Shaping a minibinder for a TrkA C-terminal domain

The surface this binder covers joins a helix bearing leucines and a phenylalanine, the largely hydrophobic face of a sheet, and an exposed strand edge. It belongs to a TrkA C-terminal domain-containing protein from Duncaniella.

Target sequence: LNKNLLASSRIFQMLLDSDTSTSKCLALADAEVAEIVAREGSKITRGPVKDLKLSRDMTIAGLIRDGKGYLVSGNTVIEPGDSVVVFTLNGVIHKVEKLFK

Starting binder, 80 residues: PSIVERFDAAIREIERRNGVEFYPENVSYIRDLFARYDSPMAQRIMENLRLAAGSPKHAIAILHIASQQLGALAEEDDNN

Co-folded model of the target and the binder:
């Protein structure tokens, strides 16, 4: 697999190590789950997710488009207007948000 | 209820509470993973999914975790 799995794997290991909810594990790991709307012309829309060379401290989990939820793969192309669900670690959410502008 | 019945209920609740609709093929893969790998790991993921039903971003995040973690098991088993 690839480096994008590292973020979800770290959150998963914390869930295994504790009897607690995902939102509490996210707070303890300095991790964030965010829903970010993709802008026309943004870097995130420029091609398949696998080709965007995204940071190892983030992963794209899914998106909502026209009231419908999608799970995302490396072959998914994000479109303007998509509400994109991302994981981030190490407080990088502000850097990640720039990809959607 | 079986883990699959819990999955179906959790998906329905996510859709109901948040006004979203998942495509069947998007969730059927994960549903089949839960059916195949009903383990303590899968049970913990399912409980977190149930608890996250009121938050579409957390629910989608947990579905992603399930697809990656349980999907890795299926890929390994299918290639052996």
């Amino acid at each position: 697999l690839n480096k994008n799995l590292l973020a979800s794997s770290r959150i998963f290991q914390m869930l295994l190590d504790s009897d607690t909810s995902t939102s509490k594990c996210l707070a303890l790991a300095d991790a964030e789950v965010a829903e970010i709307v993709a802008r026309e012309g943004s870097k995130i829309t420029r091609g398949p997710v696998k080709d965007l060379k995204l940071s190892r401290d983030m992963t794209i989990a899914g998106l909502i488009r026209d009231g419908k939820g999608y799970l995302v793969s490396g072959n998914t192309v994000i479109e303007p207007g998509d509400s994109v669900v991302v994981f981030t670690l190490n407080g990088v959410i502000h850097k990640v948000e720039k990809l959607f502008k | 209820p079986s883990i699959v019945e819990r999955f179906d209920a959790a998906i329905r609740e996510i859709e109901r509470r948040n006004g979203v609709e998942f495509y069947p093929e998007n969730v059927s893969y994960i549903r089949d993973l839960f059916a195949r790998y009903d383990s303590p790991m899968a049970q913990r993921i399912m409980e977190n999914l149930r608890l996250a039903a009121g938050s579409p971003k957390h629910a989608i995040a947990i579905l992603h975790i399930a697809s990656q973690q349980l999907g890795a098991l299926a890929e390994e088993d299918d290639n052996n």

Every complex here is a model, and every binding outcome is a prediction drawn from such models, not a measurement.

The binder's fourth helix lies across the target's sheet, its third helix meets the target's Phe12, Leu15 and Leu16, and a binder loop hydrogen bonds to the backbone of the target's Gly67 and Gly69. Each mutant is built on, and compared with, the best binder so far, called the working design.

What does I62V + L63E do to the starting binder?

Prediction: Binding is greatly reduced, and no reliable complex emerges. In the fourth helix, Ile62 only grazes the target's Thr22, while Leu63 rests against the target's Leu71. A charge beside that leucine is a plausible cost, though the mutations are not tested separately.

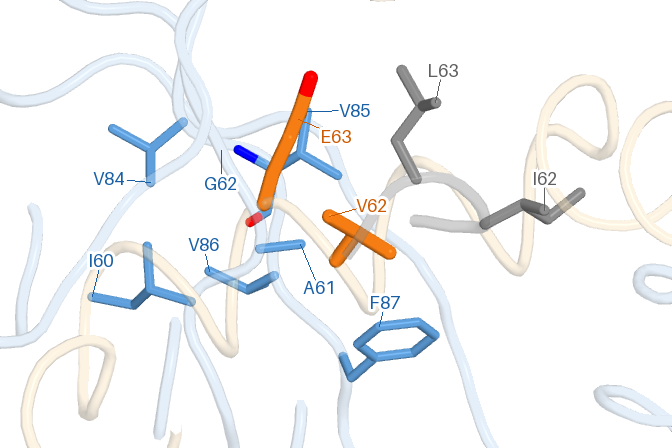
I62V + L63E laid onto the earlier pose near target Ala61, Val85 and Phe87, with old side chains gray, new ones orange and target residues blue. Each close-up shows one of several predicted models, with close polar atoms joined by dashes; a bond that most other predictions lack is treated as absent in the text.

How does L51N + A61V compare?

Prediction: Binding is essentially unchanged, so the working design stays. Position 51, in the third helix, has no lasting target contact either way. Val61 meets the target's Val33 and Phe87 just as alanine does, suggesting room for a slightly larger hydrophobic group.

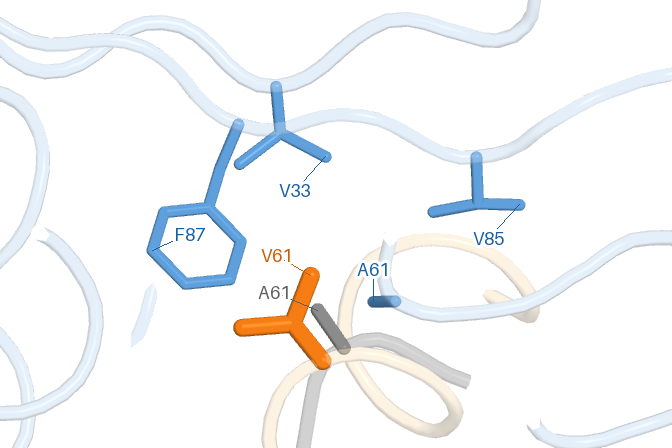
A61V beside target Val33 and Phe87.

What follows from I60W + E75V?

Prediction: This is expected to be a far weaker binder, with no dependable pose. Ile60 nestles against the target's Ala61, Gly62, Ile64 and Val85, whereas Glu75 makes no steady contact. Tryptophan may be too bulky for that patch of sheet.

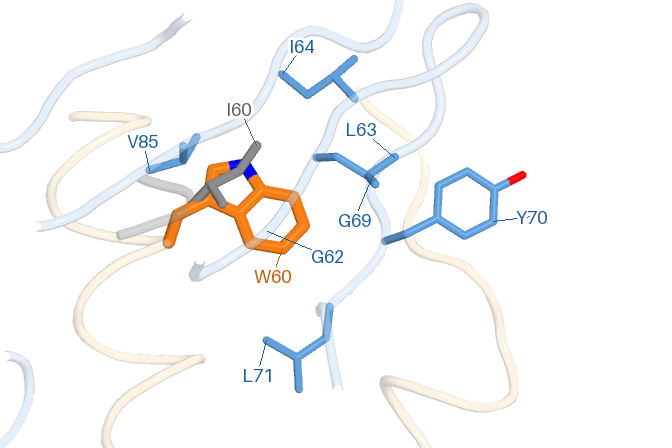
I60W near target Gly62, Ile64 and Val85.

And with I60V + E75K at the same positions?

Prediction: The mutant ranks far lower and cannot be placed confidently. Valine is a carbon shorter than isoleucine and may leave the patch around the target's Gly62 underfilled. The charge reversal at binder position 75 could also matter.

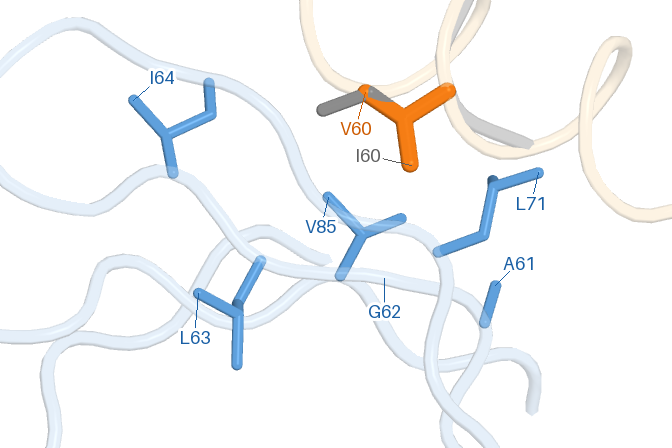
I60V near target Ala61, Gly62, Ile64 and Val85.

Where does F22Q + Q69D rank?

Prediction: Far lower, without a trustworthy pose. In the working design, the loop's Phe22 lies over the target's Gly69, and the fourth helix's Gln69 leans on the target's Phe12. Removing a ring from the first site and bringing a charge to the second could each spoil the packing.

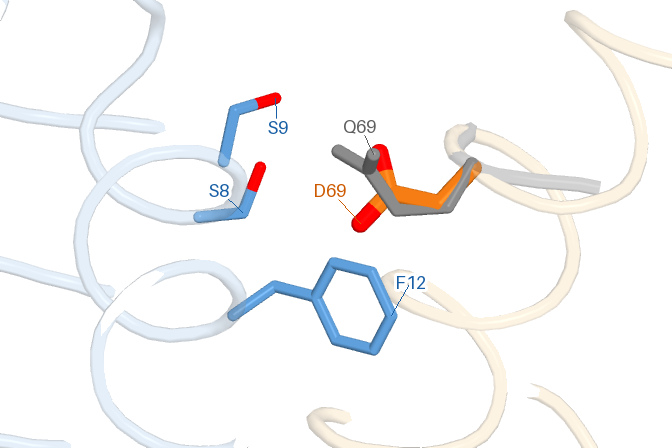
Q69D near target Ser8, Ser9 and Phe12.

What happens with F22Y + I65Y?

Prediction: The pair strongly destabilizes the modelled complex. Tyr22 keeps the contact with the target's Gly69. Ile65, however, bridges the target's Phe12 and Phe87, and Tyr65 reaches only Phe12, which the binder's Met41 and Gln69 no longer touch. This suggests that the larger ring disrupts a shared cluster.

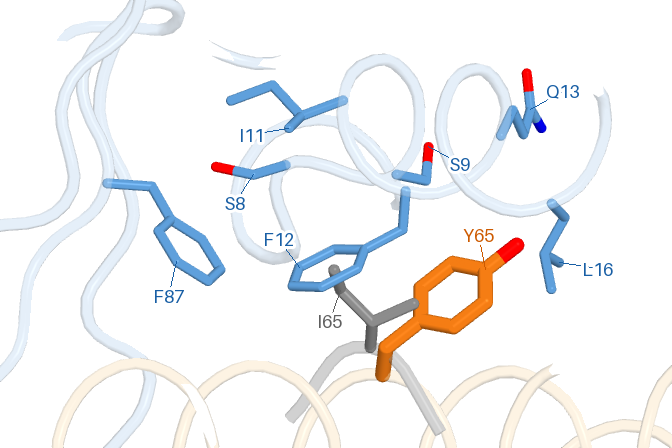
I65Y among target Phe12, Leu16 and Phe87.

How does Y23K + Q69M fare?

Prediction: Binding is sharply reduced, and the pose is uncertain. The loop's Tyr23 lies against the target's Lys68 and Tyr70, so a lysine here might face a like charge. Methionine looks chemically reasonable beside the target's Phe12, but its own effect cannot be separated.

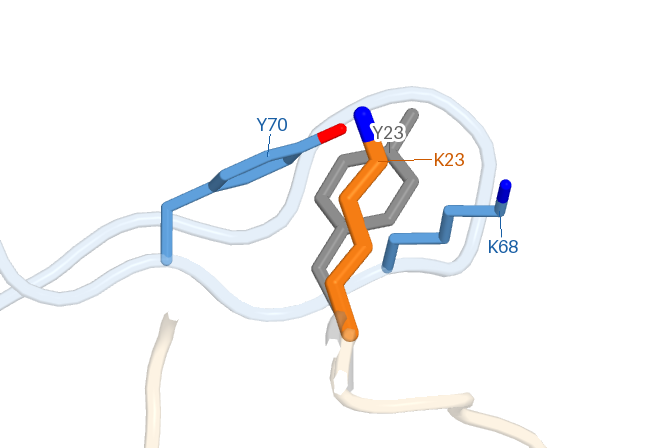
Y23K beside target Lys68 and Tyr70.

What should we expect from I60W + I62H?

Prediction: A much weaker binder, with no convincing placement. Tryptophan again replaces the isoleucine seated on the target's sheet, and the repeated result with a different partner supports crowding as a cause. His62 also makes a position at the fringe of the interface more polar.

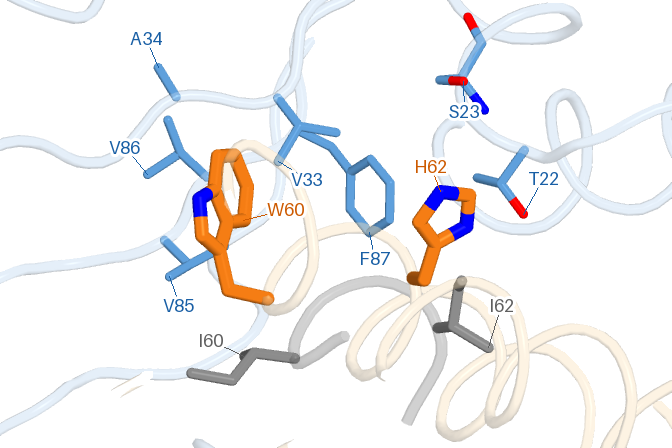
I60W + I62H laid onto the earlier pose near target Thr22, Val33, Val85 and Phe87.

What about the neighboring mutations I60V + A61I?

Prediction: The mutant ranks far lower and finds no credible pose. Shortening residue 60 may loosen its fit against the target's Ile64 and Val85, while Ile61 may crowd the target's Val33 and Phe87. Extra bulk at one position evidently need not replace bulk lost next door.

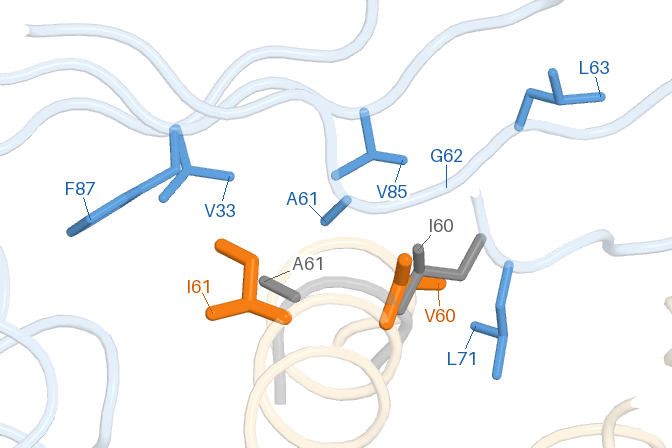
I60V + A61I near target Val33, Gly62, Val85 and Phe87.

What is the effect of N26F + Q69R?

Prediction: The complex is greatly destabilized, and its geometry is unresolved. Asn26, in the second helix, sits against the target's Tyr70, where a phenyl ring may not fit. Arg69 brings a long, charged side chain toward the target's Phe12. Either could be responsible.

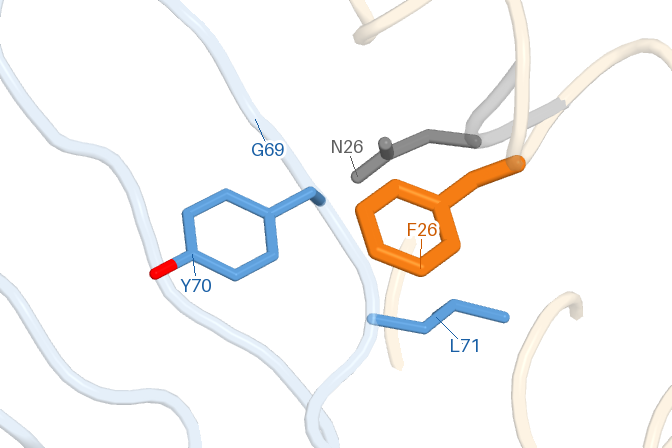
N26F beside target Gly69, Tyr70 and Leu71.

How does the binder respond to N48K + H58F?

Prediction: Binding is improved, and this mutant becomes the working design. In the third helix, Lys48 keeps asparagine's contact with the target's Leu15 and adds a hydrogen bond to its backbone. In the fourth, His58 only brushes the target, whereas Phe58 settles against the target's Thr22, Leu26 and Val33. Longer reach and better hydrophobic packing may both contribute.

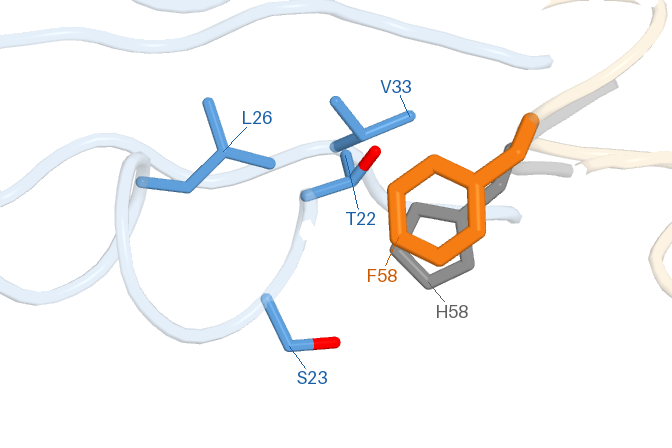
H58F near target Thr22, Ser23, Leu26 and Val33.

Where does F58N + L63F leave us?

Prediction: With a far weaker binder. Asn58 touches the target's Thr22 and hydrogen bonds to its Ser23, but gives up its Leu26 and Val33. Phe63 makes fuller contact with the target's Leu71 than leucine now does. The new contacts apparently fail to repay the lost packing, although Phe63 may carry its own cost.

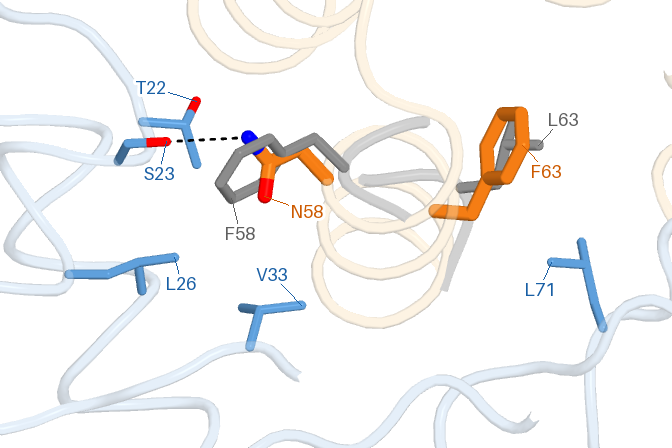
F58N + L63F near target Thr22, Ser23, Leu26, Val33 and Leu71.

What does V20L + Q69H do?

Prediction: The mutant ranks lower. Leu20 adds the target's Ile64 to valine's contact with its Lys68, and His69 stays on the target's Phe12 while hydrogen bonding to its Ser8. However, the binder's Tyr23 loses its backbone hydrogen bond to the target's Gly69. Disturbed pairing along the strand edge may outweigh the local gains.

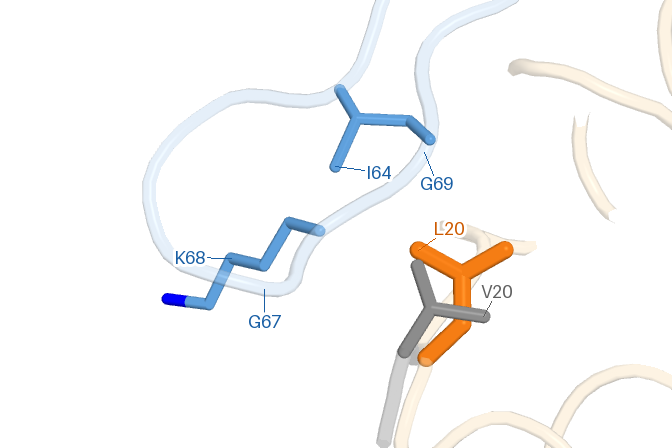
V20L beside target Ile64 and Lys68.

How about I45T + L63V?

Prediction: Binding drops steeply, and no pose can be trusted. Ile45, in the third helix, presses on the target's Phe12, and threonine offers a smaller, more polar surface. Leu63 only skims the target's Leu71, but valine is less suited to a helix and might unsettle the binder itself.

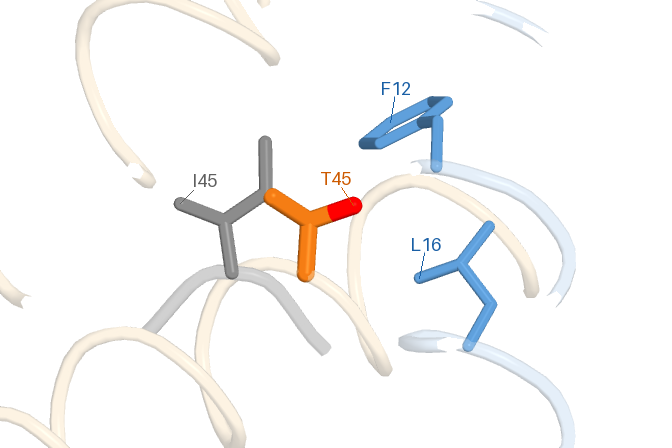
I45T near target Phe12 and Leu16.

What comes of Y23D + S67A?

Prediction: This is expected to be a stronger binder, and both mutations are carried forward. Asp23 keeps tyrosine's backbone hydrogen bond to the target's Gly69 and its contact with the target's Tyr70. Ala67, like serine, just brushes the target's Leu71. The contacts do not explain the gain, though alanine may steady the fourth helix and aspartate may suit the target's nearby Lys68.

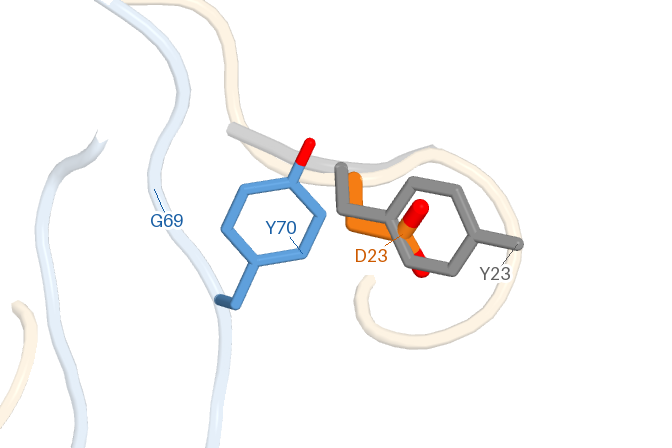
Y23D beside target Gly69 and Tyr70.

How does G19A + K48R compare?

Prediction: Binding is about the same, and neither mutation is kept. Loop position 19 stays in marginal contact with the target's Gly67. Lys48 now hydrogen bonds to the backbone of the target's Ser18, and arginine reaches the backbone of both that residue and the target's Leu15, without a net benefit in this pairing.

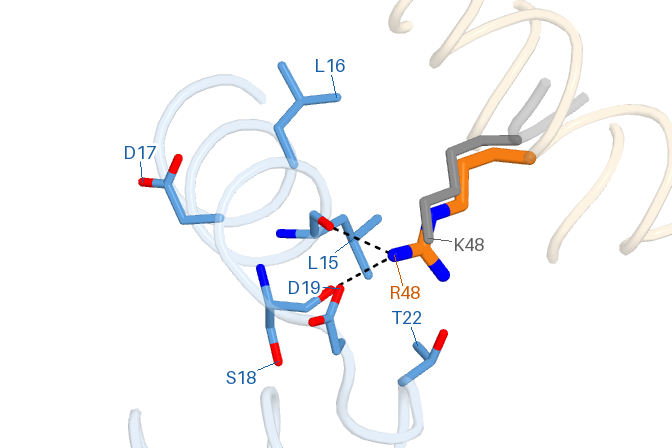
K48R near target Leu15, Ser18 and Asp19.

What is the result of R44I + F58L?

Prediction: The ranking holds level, and the working design stays. In the third helix, Ile44 rests on the target's Leu16, which arginine only grazes. Leu58 loses phenylalanine's contacts with the target's Thr22 and Val33. A gain may be cancelling a loss, or both effects may be small.

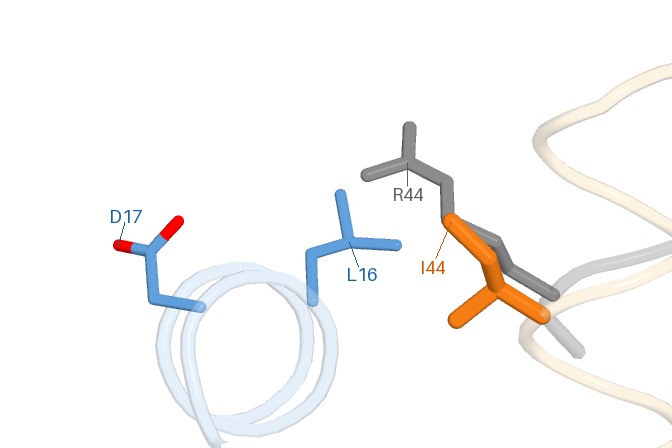
R44I beside target Leu16 and Asp17.

What happens when F22Y + K48R are combined?

Prediction: Binding is improved, giving a new working design. Tyr22 covers the target's Gly69 as phenylalanine does. Arg48 extends lysine's hydrogen bonding from the backbone of the target's Ser18 to that of its Leu15 and Thr20, and the binder's Arg44 gains a salt bridge with the target's Asp19. This network may help, but K48R is neutral alongside G19A, so the credit belongs to the pair. The result also points to I65Y as the likelier cause of the earlier loss with F22Y.

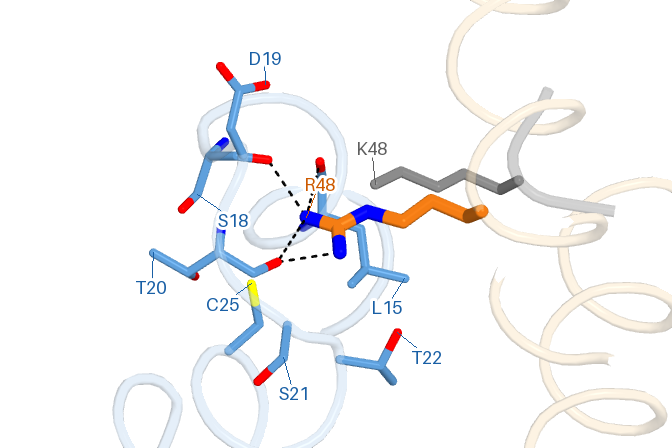
K48R near target Leu15, Ser18, Asp19 and Thr20.

Where does A61I + I65L rank?

Prediction: Far lower. Ile61 adds the target's Val85 to alanine's contacts with its Val33 and Phe87. Leu65 keeps the target's Phe12 but trades its Phe87 for its Ser8. The binder's Lys57 also loses a hydrogen bond to the backbone of the target's Val33, and Phe58 slips off that residue, suggesting that the altered shapes shift the fourth helix.

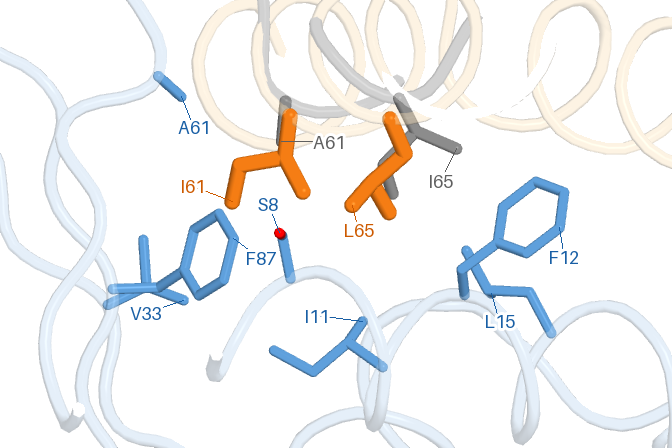
A61I + I65L near target Ser8, Phe12, Val33 and Phe87.

The best design overall carries F22Y + Y23D + N48R + H58F + S67A relative to the start. It ranks far higher than the starting binder, and its modelled interface is confident.

Final sequence: PSIVERFDAAIREIERRNGVEYDPENVSYIRDLFARYDSPMAQRIMERLRLAAGSPKFAIAILHIAAQQLGALAEEDDNN

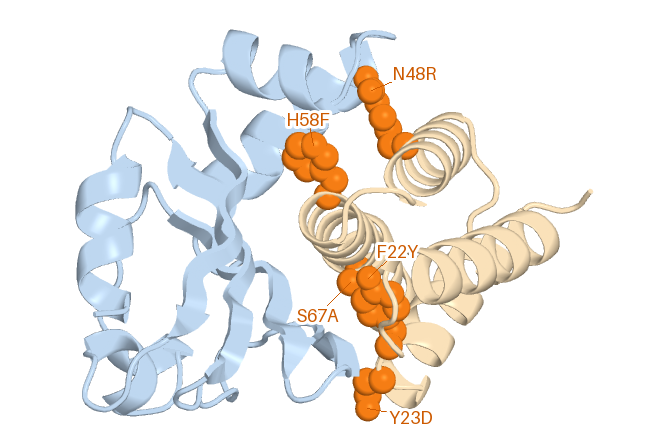
The final complex, with the target pale blue, the binder pale orange and side chains that differ from the start as orange spheres.

What does this target want from a binder? Because the mutations come in pairs, lessons about single positions remain inferences. The predictions favor a closely fitted hydrophobic center: isoleucine at binder position 60 against the sheet, alanine or valine at 61, and isoleucines at 45 and 65 around the target's Phe12. Phenylalanine at 58 suits the target's Thr22, Leu26 and Val33, though leucine is tolerated alongside R44I.

Around that center, the predictions favor long, basic side chains at binder positions 44 and 48, reaching the target's Asp19 and the backbone near the end of its helix. They also favor a loop whose residues 21 and 23 pair with the target's strand edge through their backbones, with an aromatic ring at 22 and aspartate accepted at 23.

The changes to avoid are those found only in lower-ranking mutants, notably tryptophan or valine at binder position 60, isoleucine at 61, tyrosine or leucine at 65, and every tested replacement of Leu63 or Gln69. Added contacts alone do not guarantee better predicted binding, and the favored designs preserve both the hydrophobic fit and the backbone pairing.